An arginine on a loop between two strands marked the binding site on this target, a DinB family protein from the Bacteroidota/Chlorobiota group. The binder was a 63-residue helical miniprotein.

Target sequence: MKSLFVFAACCMTILSYGQELPFREIPAPPSTYSANTVLLRSIQGLGFRYYWATEGLRDVDLAFKPSEDGRTTRETLEHIHGLCGVIANAVVSKPNTSSSSADMSFSDLRKETLLRLKEAADVLEKDATDFSTQKIIFVSDRGNSEFPMWNLFNGPLEDAVWHVGQIITFRRSSGNPYNSKASVFTGKVRD

Starting binder: SDISNMTQDEVFQEQFRLSDLANASTDPAEKKAIEQEIKDIAEKADKRPGTGIYKLMYGMLVP

Here is the predicted structure of the unmutated complex.
Amino acid sequence: MKSLFVFAACCMTILSYGQELPFREIPAPPSTYSANTVLLRSIQGLGFRYYWATEGLRDVDLAFKPSEDGRTTRETLEHIHGLCGVIANAVVSKPNTSSSSADMSFSDLRKETLLRLKEAADVLEKDATDFSTQKIIFVSDRGNSEFPMWNLFNGPLEDAVWHVGQIITFRRSSGNPYNSKASVFTGKVRD
Amino acid sequence: SDISNMTQDEVFQEQFRLSDLANASTDPAEKKAIEQEIKDIAEKADKRPGTGIYKLMYGMLVP
Repeated sequence: MKSLFVFAACCMTILSYGQELPFREIPAPPSTYSANTVLLRSIQGLGFRYYWATEGLRDVDLAFKPSEDGRTTRETLEHIHGLCGVIANAVVSKPNTSSSSADMSFSDLRKETLLRLKEAADVLEKDATDFSTQKIIFVSDRGNSEFPMWNLFNGPLEDAVWHVGQIITFRRSSGNPYNSKASVFTGKVRD
Repeated sequence: SDISNMTQDEVFQEQFRLSDLANASTDPAEKKAIEQEIKDIAEKADKRPGTGIYKLMYGMLVP
């Protein structure tokens, strides 16, 4: 593992880089318009919205439930985490299998959700997704199910955006309203 | 619904069928009962190895 030896020093550098979460701002736009770059831009926008919607959430915010039959903020974040897993897997045709986020800390849940979006973005930036041949795949002990990549857009992607919007609303009700330093249209943060 | 002999895809198709029935219902109590059945199916199926995929699907079908 020549890269690992060279990266003994770079592993320390990687640990330094790993302190910052992706999508604090929306990256520069890609130079061309294609299926890959359109989805890439949508994912970057989702990551930015998620980053700021989840910034500064407290335990009381996570426990908030809008109604007796509604999800808590924490449960909503667990669902978004799963949706972002489907997104990251679909862009490389990796099967979705069992996962549970119920025991994750909020900090780890937030980090992993953003890193899943970054993973997908990196693949799409390389123009590596073939939407005509790839599938959304679910696998269990009882079989394999495939759905067209079209369902990625109206399913996990748009559902995640919807739920991030719910988080902003829930924060008002739990007493920690979203303080918009972030401009979604420009992808920039005010200081 | 009895899902004990269903494949993974058959369980998903049952969730989709119930989702269509819930969306077509004009009775709020009936709609809620059907949505609860989709959730109950997910819980039963997720006890099998490869769990969590039916809970995720439920979440996408019932906002």

Every structure and outcome here was predicted by computer, and none was measured. Each step altered the incumbent, the best design up to that point.

## Step 1: Position 62

V62I enlarged a binder loop residue that grazed the target's R71. The model suggested that this left affinity where it was. I62 made a backbone hydrogen bond to R71, while the binder's M60 lost contact with target G155. The change was not kept.

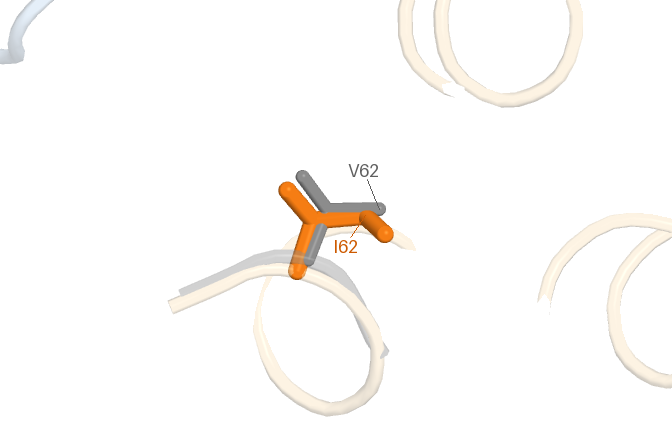
V62I, with no target residue near enough to draw; close-ups show old side chains in gray, new ones in orange and target residues in blue. Dashes in these pictures mark polar contacts in a single prediction; the description keeps to bonds found in a majority of the models.

## Step 2: Positions 12 and 56

F12E+L56K put charges on the binder's first and third helices. F12 had rested against target F138, S145 and F147, and L56 against G82 and L83. Compared with the incumbent, the pair produced far looser predicted binding and was dropped. No reliable pose emerged. Burying charge against nonpolar surfaces was probably costly, though either change could have been responsible.

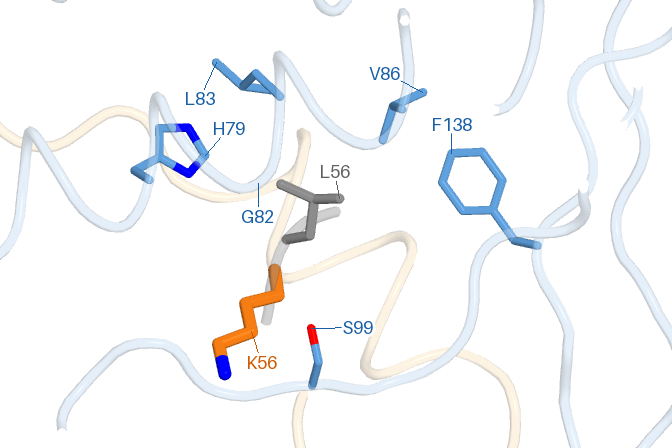
L56K beside target H79, G82, L83, V86, S99 and F138.

## Step 3: Position 50

G50S added a side chain to a binder loop that brushed target S98 and S140. The variant showed a large predicted loss of affinity and was discarded. The model could not place it confidently. The turn may have needed glycine's small size or unusual backbone angles.

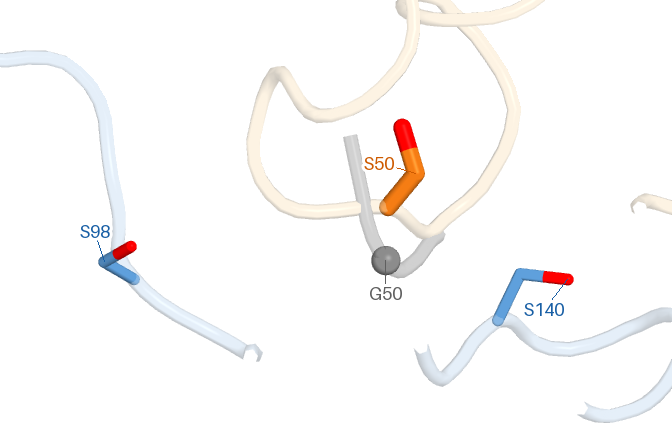
G50S near target S98 and S140.

## Step 4: Positions 12 and 16

F12Y+F16L altered two binder rings that both touched target F147, with F12 also reaching F138 and S145. The model put affinity far lower than before, and the incumbent stayed. The pose was again uncertain. An added hydroxyl, a missing ring or both may have disrupted the aromatic cluster.

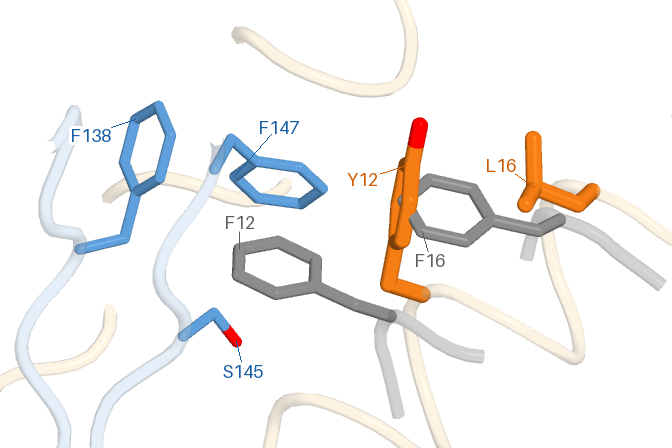
F12Y+F16L with target F138, S145 and F147.

## Step 5: Position 49

P49S replaced a proline that ended the binder's second helix and lay against target D141. It produced much tighter predicted binding and became the incumbent. S49 only skimmed S140 and D141, so contacts did not explain the gain. Removing proline's rigid ring may have relaxed the backbone entering the turn.

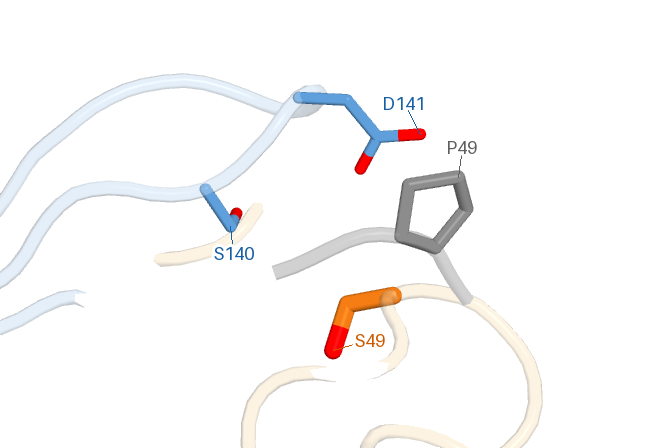
P49S next to target S140 and D141.

## Step 6: Positions 9 and 12

D9N+F12N changed the binder's D9, which lightly touched target S145, and F12, which sat on F138, S145 and F147. This binder showed a large loss of computed affinity and was set aside. Neither asparagine held a steady contact, and binder Q8 lost its hold on F138 and V139. New salt bridges elsewhere did not compensate for what was probably the loss of a hydrophobic anchor.

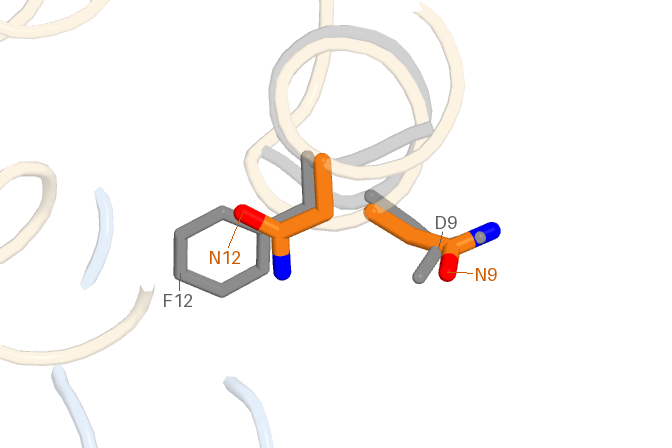
D9N+F12N, with the old binder laid onto the new pose and no target residue near enough to draw.

## Step 7: Position 8

Q8F replaced a well-connected glutamine in the binder's first helix. Q8 had packed along target F138, V139, R142 and G143 and hydrogen-bonded to F138, S140, R142 and S145. The model suggested lower affinity than before, so glutamine stayed. F8 packed on F138, V139, S140 and S145 but lost every hydrogen bond, including the backbone link to R142. The ring was perhaps too bulky to nestle against the loop.

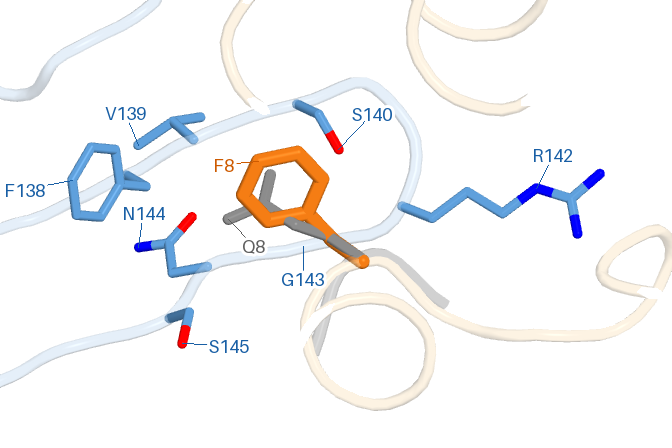
Q8F against the target stretch from F138 to S145.

## Step 8: Position 16

F16W enlarged the binder ring resting on target F147. Predicted binding was equivalent to the incumbent's, and the change was not adopted. W16 still touched F147, but binder F12 no longer did, suggesting that the bigger ring merely redistributed the packing.

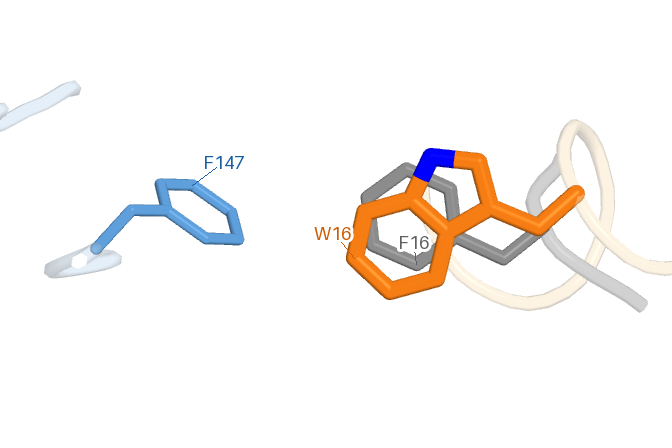
F16W beside target F147.

## Step 9: Position 62

V62T added polarity to a binder residue whose backbone, in this incumbent, hydrogen-bonded to target R71. The variant showed no real change in predicted affinity, and valine remained. T62 made only glancing contact with R71, so that bond seemed to matter little.

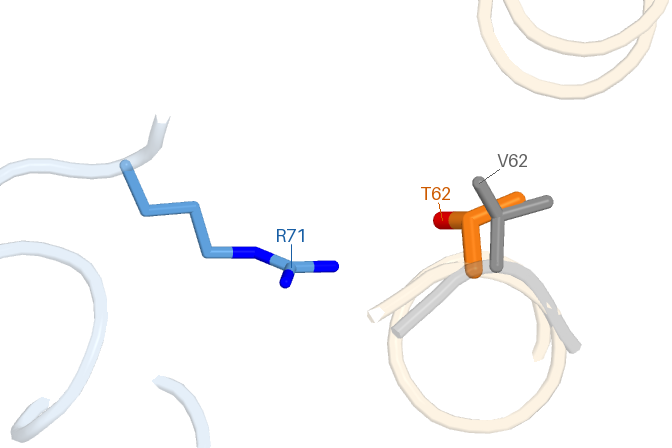
V62T near target R71.

## Step 10: Position 6

M6F changed a binder loop residue that made a backbone hydrogen bond to target R142. The model left affinity about where it was, and the incumbent stood. F6 kept the bond, as might be expected of a contact that did not use the side chain.

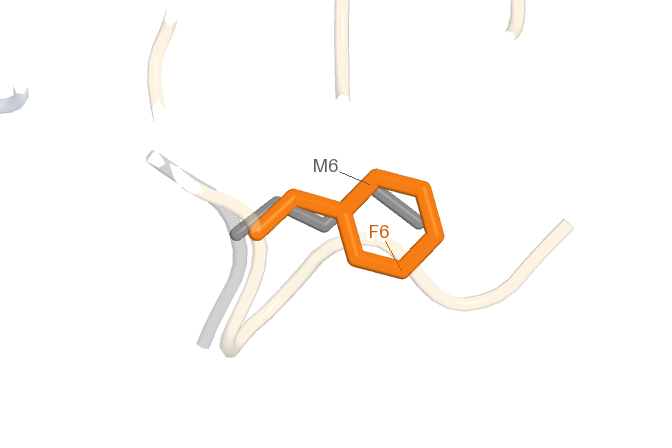
M6F, with no target residue close enough to draw.

## Step 11: Positions 49 and 63

S49K+P63L changed the binder's S49, at the fringe of target S140 and D141, and its terminal P63, which lay on W162. The pair produced far looser predicted binding and was rejected. K49 touched D141 and L63 still met W162, but binder T51 lost its backbone hydrogen bond to target S99. Lysine may have been unwelcome near binder R48 and target R142, although its effect was not isolated.

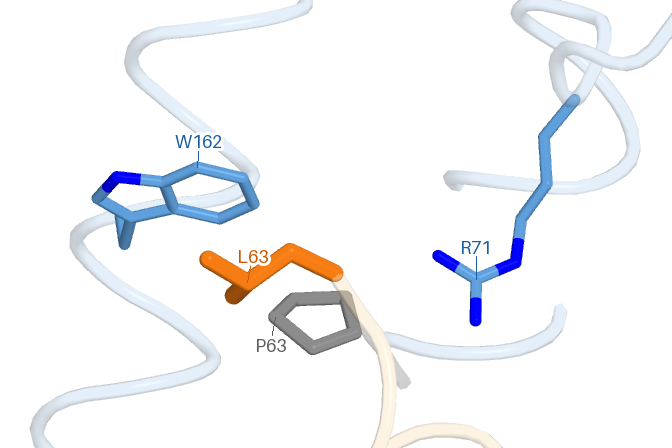
P63L with target R71 and W162.

## Step 12: Positions 53 and 56

I53V+L56F reshaped the binder's third helix, where I53 touched target F138 and L56 touched G82 and L83. The variant showed a predicted loss of affinity and was not retained. Both residues gained neighbors: V53 reached T97 and S140, and F56 reached H79, V86 and F138. However, binder Q8 lost its packing on R142 and G143, so the added bulk may have shifted the binder away from a better fit.

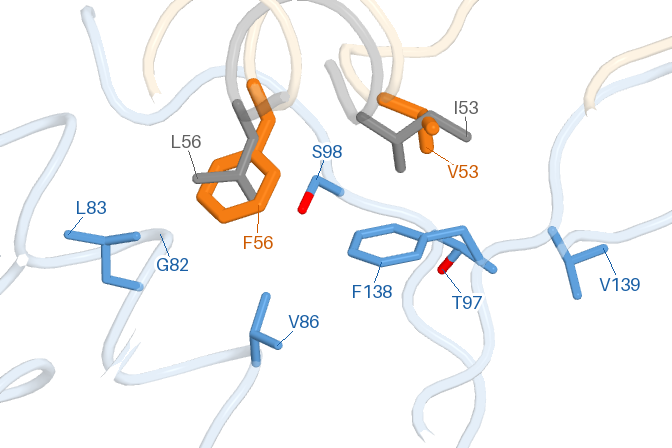
I53V+L56F among target G82, L83, V86, T97, S98, F138 and V139.

## Step 13: Positions 8 and 55

Q8L+K55D replaced the binder glutamine bonded along target F138 to S145 and a lysine that scarcely reached E78. The model suggested higher affinity than before, making this the incumbent. L8 packed on F138, V139, S140, G143, N144 and S145 and, unlike phenylalanine, preserved the backbone bond to R142. D55 had no stable contact. A snug nonpolar fit plausibly made up for glutamine's side-chain bonds, though neither change was tested alone.

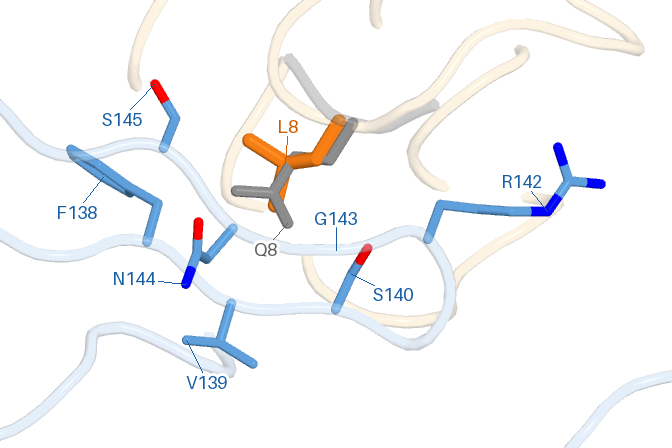
Q8L against target residues F138 through S145.

## Step 14: Position 53

I53H put a polar ring where the binder's isoleucine met target F138. It produced equivalent predicted binding and was not carried forward from this step. H53 hydrogen-bonded to the backbones of N96 and V139 and packed on N96, T97 and F138. Those bonds may only have repaid the cost of stripping water from histidine.

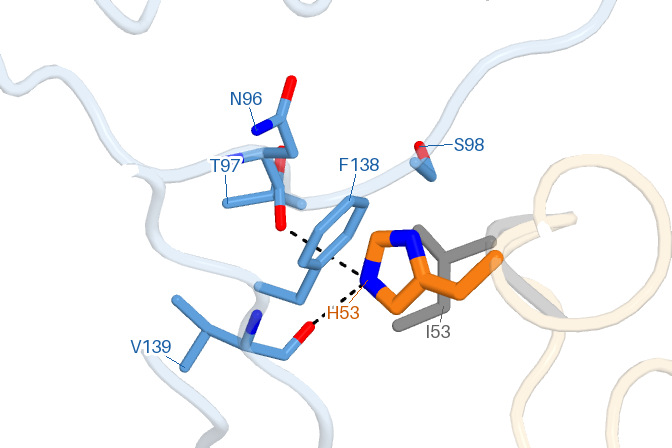
I53H amid target N96, T97, S98, F138 and V139.

## Step 15: Position 9

D9N neutralized a binder aspartate that now packed on and hydrogen-bonded to target S145. The variant showed no change in computed affinity, and aspartate stayed. N9 kept both contacts, so the charge appeared dispensable. This also pointed to F12N as the likelier cause of the loss in step 6.

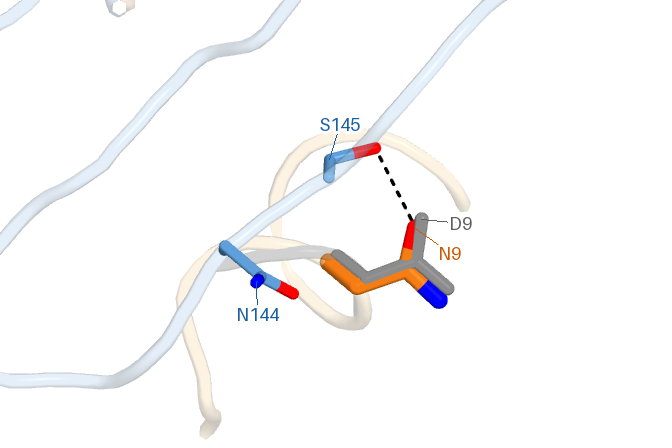
D9N beside target N144 and S145.

## Step 16: Positions 49 and 53

S49D+I53H changed the binder serine bordering target S140 and D141 and the isoleucine on F138. The model put affinity higher than before, and the pair was kept. D49 packed against R142, as did binder L8, while H53 again bonded to the backbones of N96 and V139. Since I53H alone had been neutral, aspartate probably contributed, by itself or together with histidine. Its negative charge may have eased repulsion between binder R48 and target R142.

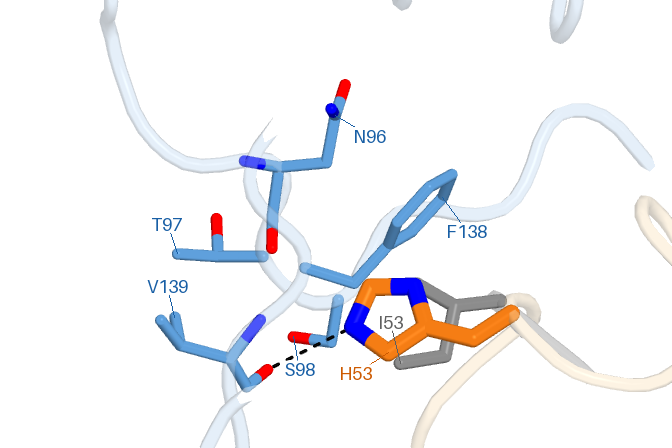
I53H with target N96, T97, S98, F138 and V139.

## What the predictions favor

The best design carried Q8L+P49D+I53H+K55D and was predicted to bind far more tightly than the starting binder, with a confidently modelled interface.

Final binder: SDISNMTLDEVFQEQFRLSDLANASTDPAEKKAIEQEIKDIAEKADKRDGTGHYDLMYGMLVP

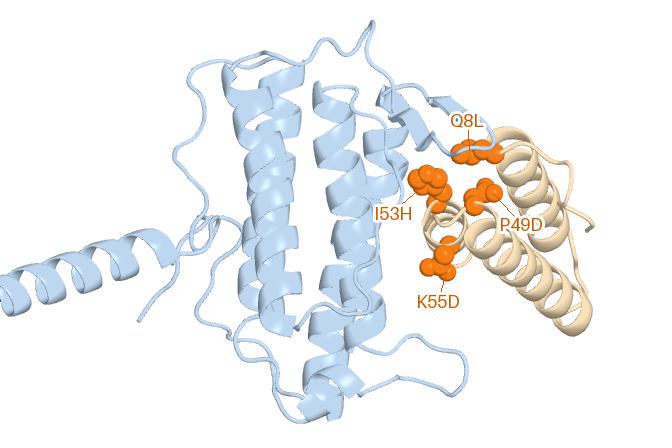
The final complex, with the target in pale blue, the binder in pale orange and side chains that differ from the start as orange spheres.

The predictions favored a nonpolar core over the target's F138 and F147. Binder position 12 did best as phenylalanine, and position 16 accepted phenylalanine or tryptophan. Leucine suited position 8, where it followed the target loop and kept the backbone bond to R142. On the target's helices, L56 covered G82 and L83, and M60 covered L83, G155 and P156.

Around the binder's turn, the model preferred serine to proline at 49, and then aspartate when paired with histidine at 53. Position 50 was best left as glycine. Positions 6, 9 and 62 tolerated the substitutions tried.

The predictions argued against phenylalanine at 8 and serine at 50. Judging from paired changes, they also discouraged polar groups at 12, charge or extra bulk at 56, and lysine at 49 alongside leucine at 63. Extra contacts alone did not reliably raise predicted affinity.